# Editing a nanobody against A-type ATP synthase subunit F

One glutamate on a strand of the target, A-type ATP synthase subunit F, meets three side chains of the starting nanobody at once. Hydrophobic residues flank it, and charged helices lie nearby.

Target: MRVALVADFDTAIGFKLAGLKEVYAVTDGRQAEEVINKLTKNAEIGIIIITESLANQIRQYIKEKLYERLIPIIVEIPDKKWAPTAMEFIKDIVKRTIGIELLIG

Starting binder: QVQLVESGGALVQPGGSLRLSCAASGFTGRILSMRWYRQAPGKEREWVAGMYLNIGYISYEDSVKGRFTISRDDARNTVYLQMNSLKPEDTAVYYCNVLSYEHYWGQGTQVTVSS

The predicted pose of the binder on its target:
């Protein structure tokens, strides 16, 4: 199970530098929705991380398409400077995905 | 109807402690996260701490790590923010936020740290 991030350019760079492979920099909610549509078709993606401001732009899409799913799990992160702390966050999220995989089977 | 009620804000001296509460009711869907934000006068609202229930994860803003603790009482559907070693810089209106399909906000509770 893999973790993907959909975020603005600055947040995306911070997470990519911290070692996250599935990083998608987008400029608005329309692009975010397009990327998430593709990610939900990939069974290897178990968690999608998205910034709060982008999630708010596609709130109806998230409500209608994503909330009923067991996978992927949507995690909304705050809009802040992530570059100095993204590595710690990724490590913590990866620990949680191991637990989620065991529960799912 | 969805209702978030914050309480516990007060005037305290530097070095003091407060425990904020946010009682959540009226939610019909899954609660995905419970979070605390704060807004100081003349500043933008900033995230302080979050409990990500869908993945079982807790995270804190760097400036409050080790001083603040977010916790939850499942039986009462209440989230808490224990704030220790308070500093004048922590002075703000603190807002509870719950994500369930949409973000819901409380009215805020004032925390003032002053001599």
């Amino acid at each position: 199970m893999r973790v993907a991030l959909v975020a603005d350019f600055d947040t995306a760079i911070g997470f990519k530098l911290a070692g996250l492979k599935e990083v998608y920099a987008v400029t608005d909610g329309r692009q975010a929705e397009e990327v998430i549509n593709k990610l939900t078709k990939n069974a290897e993606i178990g968690i999608i991380i998205i910034t709060e401001s982008l999630a708010n732009q596609i709130r109806q899409y998230i409500k209608e398409k994503l909330y009923e799913r067991l996978i992927p799990i949507i995690v909304e992160i705050p809009d802040k400077k992530w570059a100095p702390t993204a590595m710690e966050f990724i490590k913590d999220i990866v620990k949680r995905t191991i637990g989620i995989e065991l529960l799912i089977g | 109807q969805v209702q978030l009620v914050e309480s516990g804000g007060a005037l305290v001296q530097p070095g003091g402690s407060l425990r904020l509460s946010c009682a959540a009711s009226g939610f019909t869907g899954r609660i995905l996260s419970m979070r605390w934000y704060r807004q100081a006068p003349g500043k933008e609202r900033e995230w302080v701490a979050g409990m990500y229930l869908n993945i079982g994860y807790i995270s804190y803003e760097d400036s409050v790590k080790g001083r603040f603790t977010i916790s939850r009482d499942d039986a009462r559907n209440t989230v808490y923010l224990q704030m220790n070693s308070l500093k004048p810089e922590d002075t703000a209106v603190y807002y509870c936020n719950v994500l369930s399909y949409e973000h819901y906000w409380g009215q805020g509770t004032q925390v003032t740290v002053s001599s």

All structures and binding effects here are model predictions, so experiments might show otherwise. Numbering is sequential along each chain, not by an antibody scheme. Each variant edits the binder and is compared with the current lead, initially the starting design.

## Y to H at position 52

Q: What does a smaller ring do in CDR2?

A: It is predicted to impair binding greatly. Y52 packs on target V75, whereas H52 yields no reliable complex. The more polar ring may cover valine poorly.

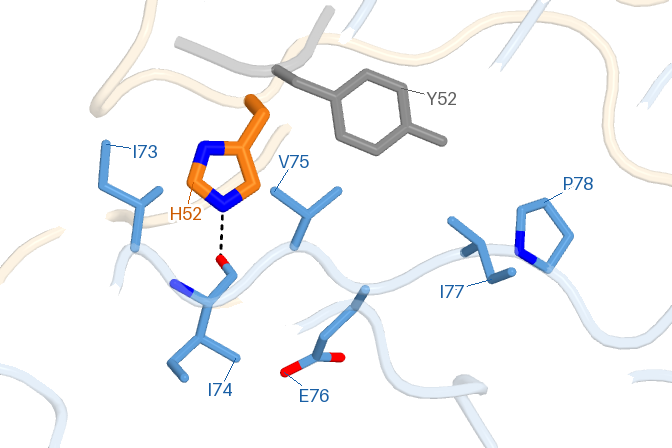
Y to H at position 52 near target V75, with the old side chain gray, the new orange and target residues blue. Here and below, any dashes link polar atoms that lie close in one sampled model; a bond that most other predictions lack is treated as absent in the text.

## G to D at position 56

Q: How does aspartate fare in place of this CDR2 glycine?

A: It is predicted to improve binding and becomes the current lead. The backbone hydrogen bond to target R96 persists, and binder I55 adds another. Negative charge plausibly suits the arginine's surroundings.

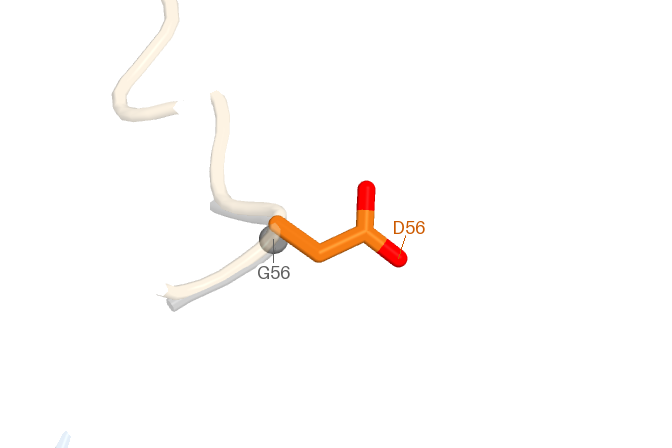
G to D at position 56, with no target residue close enough to draw.

## N to L at position 54

Q: What if this CDR2 amide becomes hydrophobic?

A: The variant is far less likely to bind, by the model. N54 packs on target I73 and hydrogen-bonds to the I74 backbone. Leucine's side chain cannot make that bond, and no dependable pose emerges.

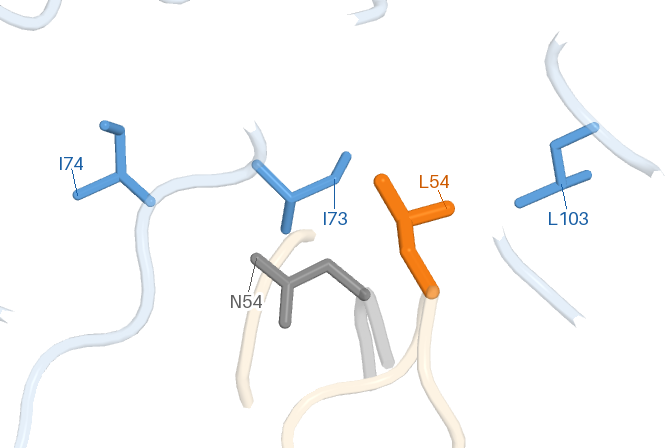
N to L at position 54 near target I73 and I74.

## Y to R at position 52

Q: Can arginine stand in for tyrosine?

A: The edit is predicted to impair binding severely, leaving placement uncertain. A flexible, charged chain probably replaces the ring on target V75 poorly.

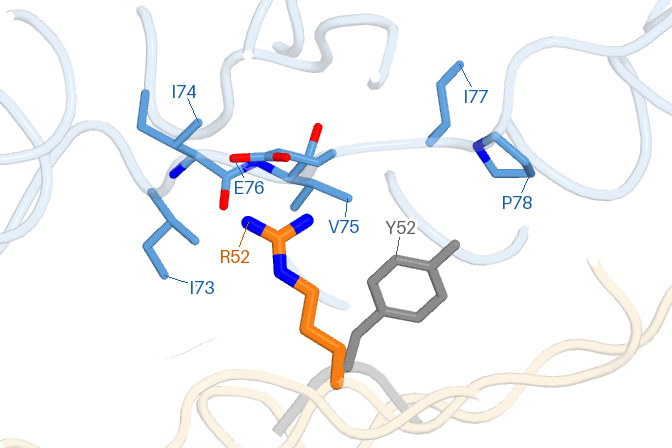
Y to R at position 52, overlaid on the lead's pose near target V75.

## Y to H at position 52, with D56

Q: How does histidine fare alongside binder D56?

A: By the model, this variant is less likely to bind. H52 still touches target V75, but binder I55 loses its hydrogen bond to R96, and binder E61 its salt bridge to K80. Tyrosine may help seat the wider interface.

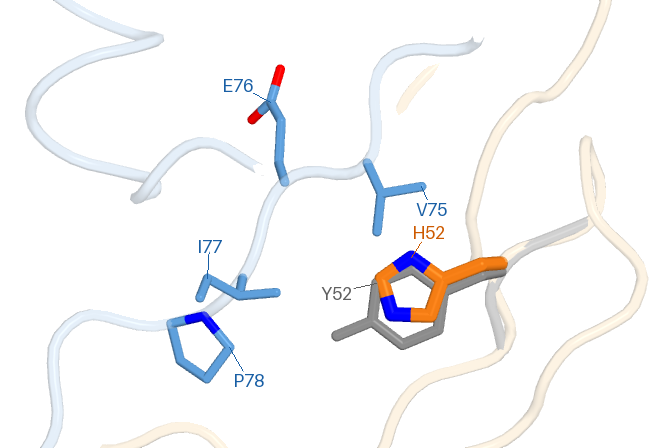
Y to H at position 52 near target V75 and P78.

## Y to T at position 57

Q: What follows from shrinking this CDR2 side chain?

A: Binding is predicted to improve, and T57 joins the current lead. Y57 packs on target F89, D92, I93 and R96 and hydrogen-bonds to D92, while threonine only grazes D92 and R96. However, binder I55 now reaches I93, S59 reaches F89, and D56 forms a salt bridge with R96. Removing the ring may let these neighbors settle closer.

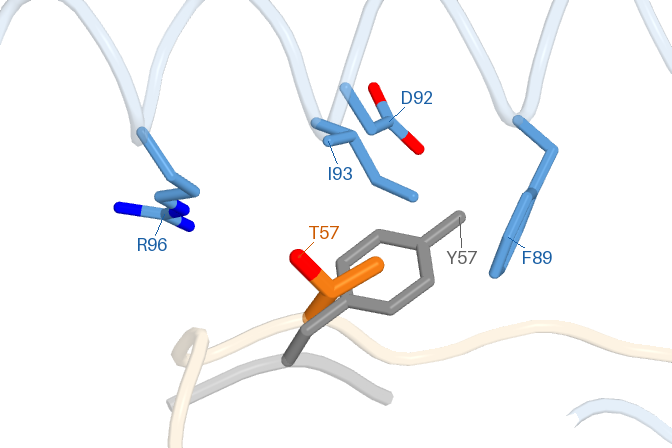
Y to T at position 57 near target F89, D92, I93 and R96.

## L to R at position 99

Q: How does a positive charge fare at this CDR3 position?

A: The variant is much less likely to bind, by the model. L99 packs on target E76, but with arginine no trustworthy pose appears. Despite the complementary charge, the longer chain may not fit.

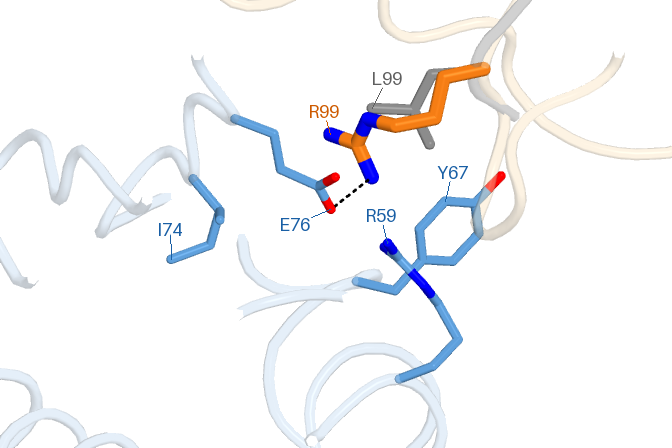
L to R at position 99 near target R59 and E76.

## L to Q at position 32

Q: What does an amide do here in CDR1?

A: Predicted binding is essentially unchanged, so L32 stays. Glutamine trades packing on target Y67 for hydrogen bonds to the I74 and E76 backbones. Binder R30 and S100 gain contacts with Y67, while E102 loses its salt bridge to K63. The changes seem to cancel.

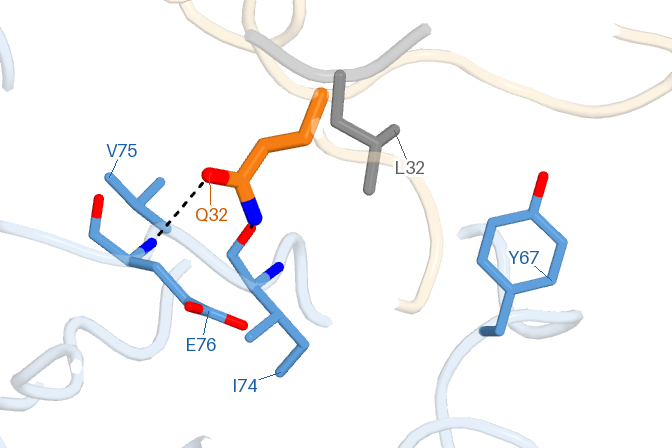
L to Q at position 32 near target Y67, I74 and E76.

## N to R at position 54

Q: What about a longer hydrogen-bond donor?

A: Arginine is predicted to impair binding. It keeps the packing on target I73 but bonds to the backbone of L70 instead of I74. Binder Y101 also loses its bond to R59. New contacts with Y67 and I47 apparently do not compensate.

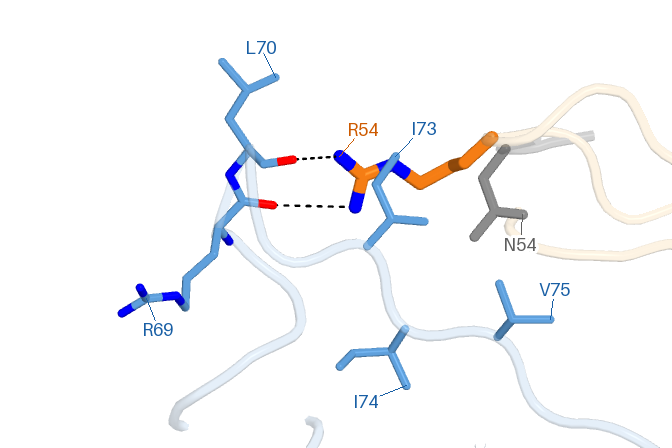
N to R at position 54 near target L70, I73 and I74.

## I to L at position 55

Q: Does moving a branch matter in CDR2?

A: The edit is predicted to impair binding sharply. Leucine retains isoleucine's packing on target V75 and I93 and its backbone bond to R96, and adds I47 and I73. The contacts do not explain this result.

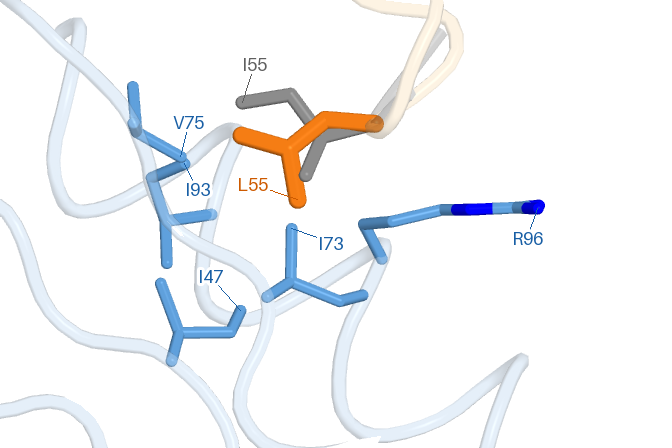
I to L at position 55 near target I47, I73, V75 and I93.

## Y to I at position 101

Q: Does this CDR3 position need a ring?

A: The variant is about as likely to bind, by the model, and is not kept. Isoleucine still packs on target K63 and Y67, suggesting the ring is dispensable. The backbone bond to R59 disappears, while binder R30 and S100 gain bonds to Y67.

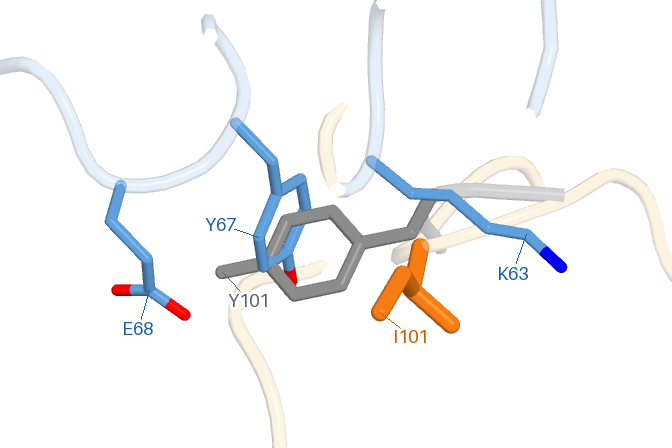
Y to I at position 101 near target K63 and Y67.

## R to K at position 35

Q: Are the two positive side chains interchangeable in CDR1?

A: Lysine is predicted to impair binding greatly, with no convincing pose. R35 forms a salt bridge with target E52 and a hydrogen bond to the E76 backbone. Lysine's single amino group probably cannot serve both.

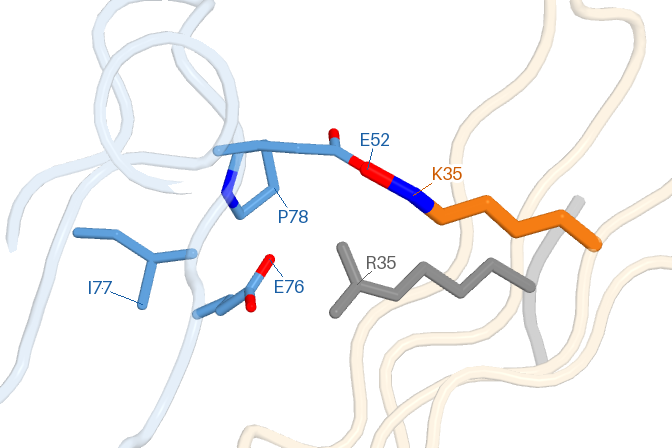
R to K at position 35 near target E52 and E76.

## N to M at position 54

Q: How does a flexible hydrophobic chain fare here?

A: By the model, the variant is far less likely to bind, and its placement is unresolved. Like leucine, methionine cannot replace asparagine's hydrogen bond to target I74.

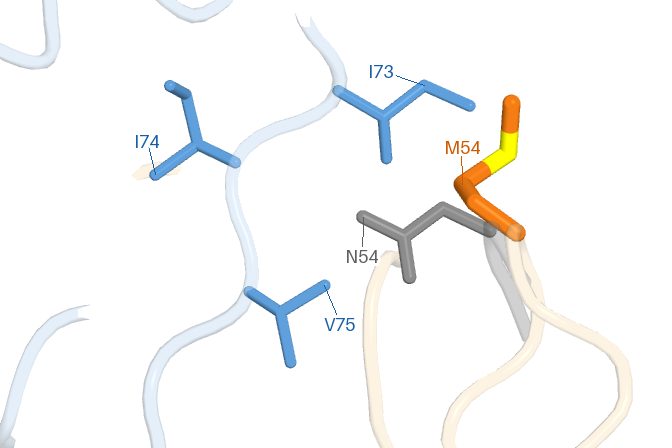
N to M at position 54, overlaid on the lead's pose near target I73 and I74.

## T to S at position 57

Q: What happens without threonine's methyl group?

A: Serine is predicted to impair binding, although it turns a glancing contact with target D92 into a hydrogen bond. Contacts offer no explanation, but threonine's branch may steady the loop without tyrosine's bulk.

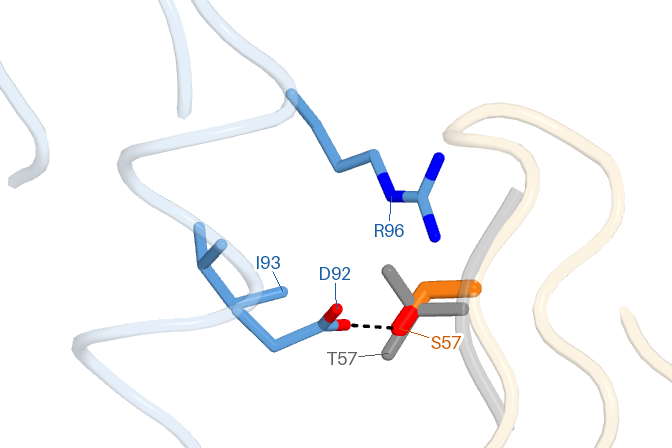
T to S at position 57 near target D92 and R96.

## Y to I at position 52

Q: Can a branched hydrophobic chain replace the ring?

A: This variant is much less likely to bind, by the model, and has no reliable pose. In the current lead, Y52 spans target V75 and F89, perhaps too far for isoleucine.

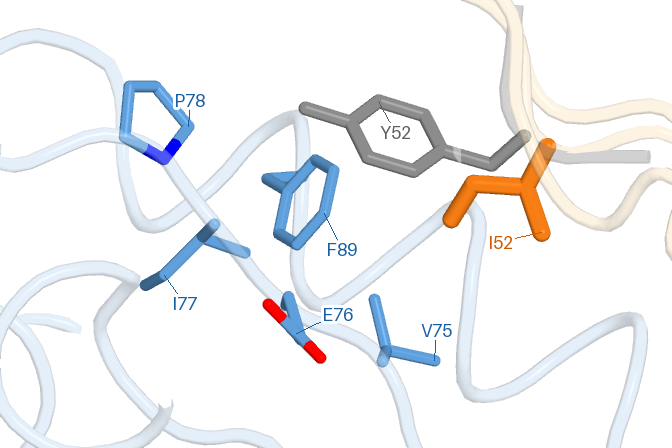
Y to I at position 52, overlaid on the lead's pose near target V75 and F89.

## Y to L at position 52

Q: How does leucine fare in the same place?

A: It too is predicted to impair binding severely, leaving the complex uncertain. Hydrophobicity alone seems insufficient against target V75 and F89.

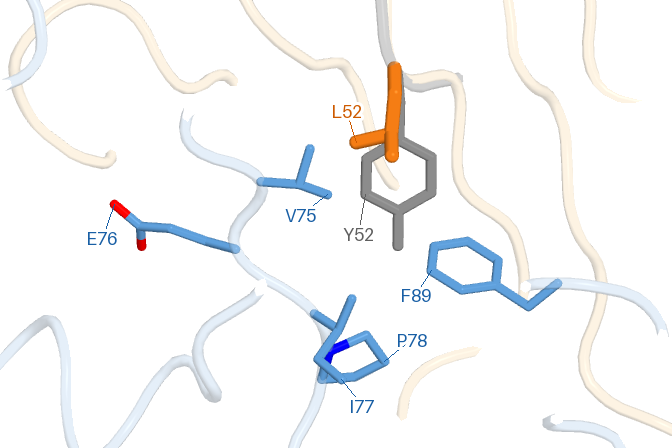
Y to L at position 52, overlaid on the lead's pose near target V75 and F89.

## Y to E at position 101

Q: What does a negative charge do here in CDR3?

A: The variant is more likely to bind, by the model, and becomes the current lead. Glutamate keeps the packing on target K63 and Y67 but loses the backbone bond to R59. Binder R30 and S100 gain bonds to Y67, as they do with isoleucine, and R30 also bonds to the R69 backbone. That extra bond, or charge complementarity with K63, may make the difference.

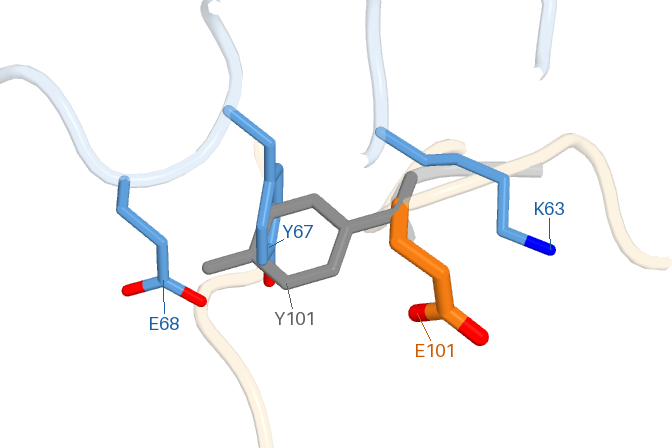
Y to E at position 101 near target K63 and Y67.

## G to L at position 29

Q: What comes of adding a side chain here in CDR1?

A: The model predicts little change in binding, so G29 stays. Leucine packs on target Y67, which glycine only brushes. Losing the binder's bonds from R30 to R69, R35 to E52 and S100 to Y67 may offset that gain.

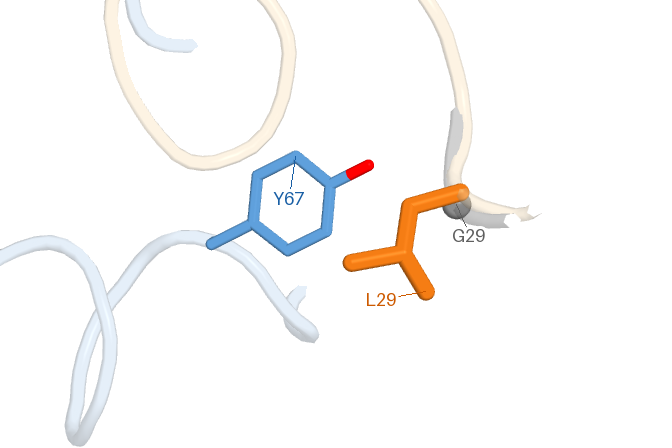
G to L at position 29 near target Y67.

## L to R at position 32

Q: How does arginine fare at this CDR1 position?

A: The edit is predicted to impair binding. Arginine, like leucine, packs on target Y67, but binder R30 loses its hydrogen bonds to Y67 and R69. A long, positive neighbor may displace it.

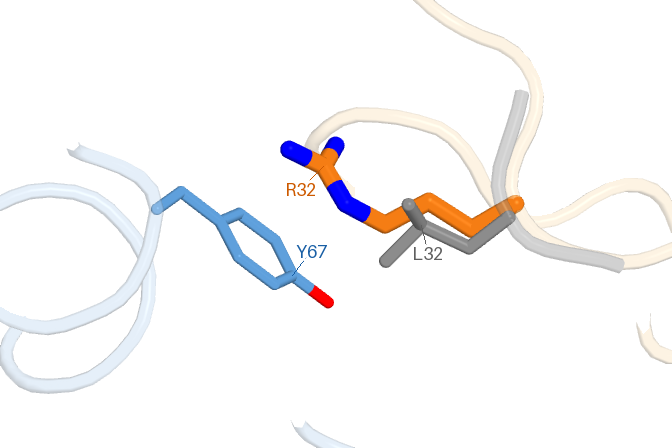
L to R at position 32 near target Y67.

## The final design

The best design carries G to D at position 56, Y to T at position 57 and Y to E at position 101. By the model, it is far more likely to bind than the starting design, and its interface is confidently predicted.

Final binder: QVQLVESGGALVQPGGSLRLSCAASGFTGRILSMRWYRQAPGKEREWVAGMYLNIDTISYEDSVKGRFTISRDDARNTVYLQMNSLKPEDTAVYYCNVLSEEHYWGQGTQVTVSS

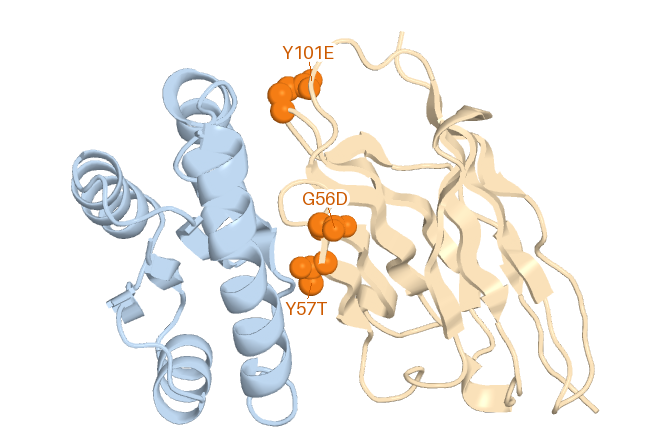
The final complex, with the target pale blue, the binder pale orange and the changed side chains as orange spheres.

## What this target wants

The predictions favor a precise fit along the target's strand from I73 to E76. The binder does best with tyrosine at 52 over V75 and F89, asparagine at 54 bonding to I74, isoleucine at 55 against the hydrophobic patch, arginine at 35 linking E52 and E76, and leucine at 99 against E76.

Around that core, they favor acidic residues at binder positions 56 and 101, near target R96 and K63, and compact threonine at 57. Positions 29 and 32, beside target Y67, tolerate some change.

Avoid arginine at 32, 52, 54 or 99, hydrophobic replacements at 54, and even conservative swaps at 35 and 55. Extra contacts alone do not guarantee better predicted binding.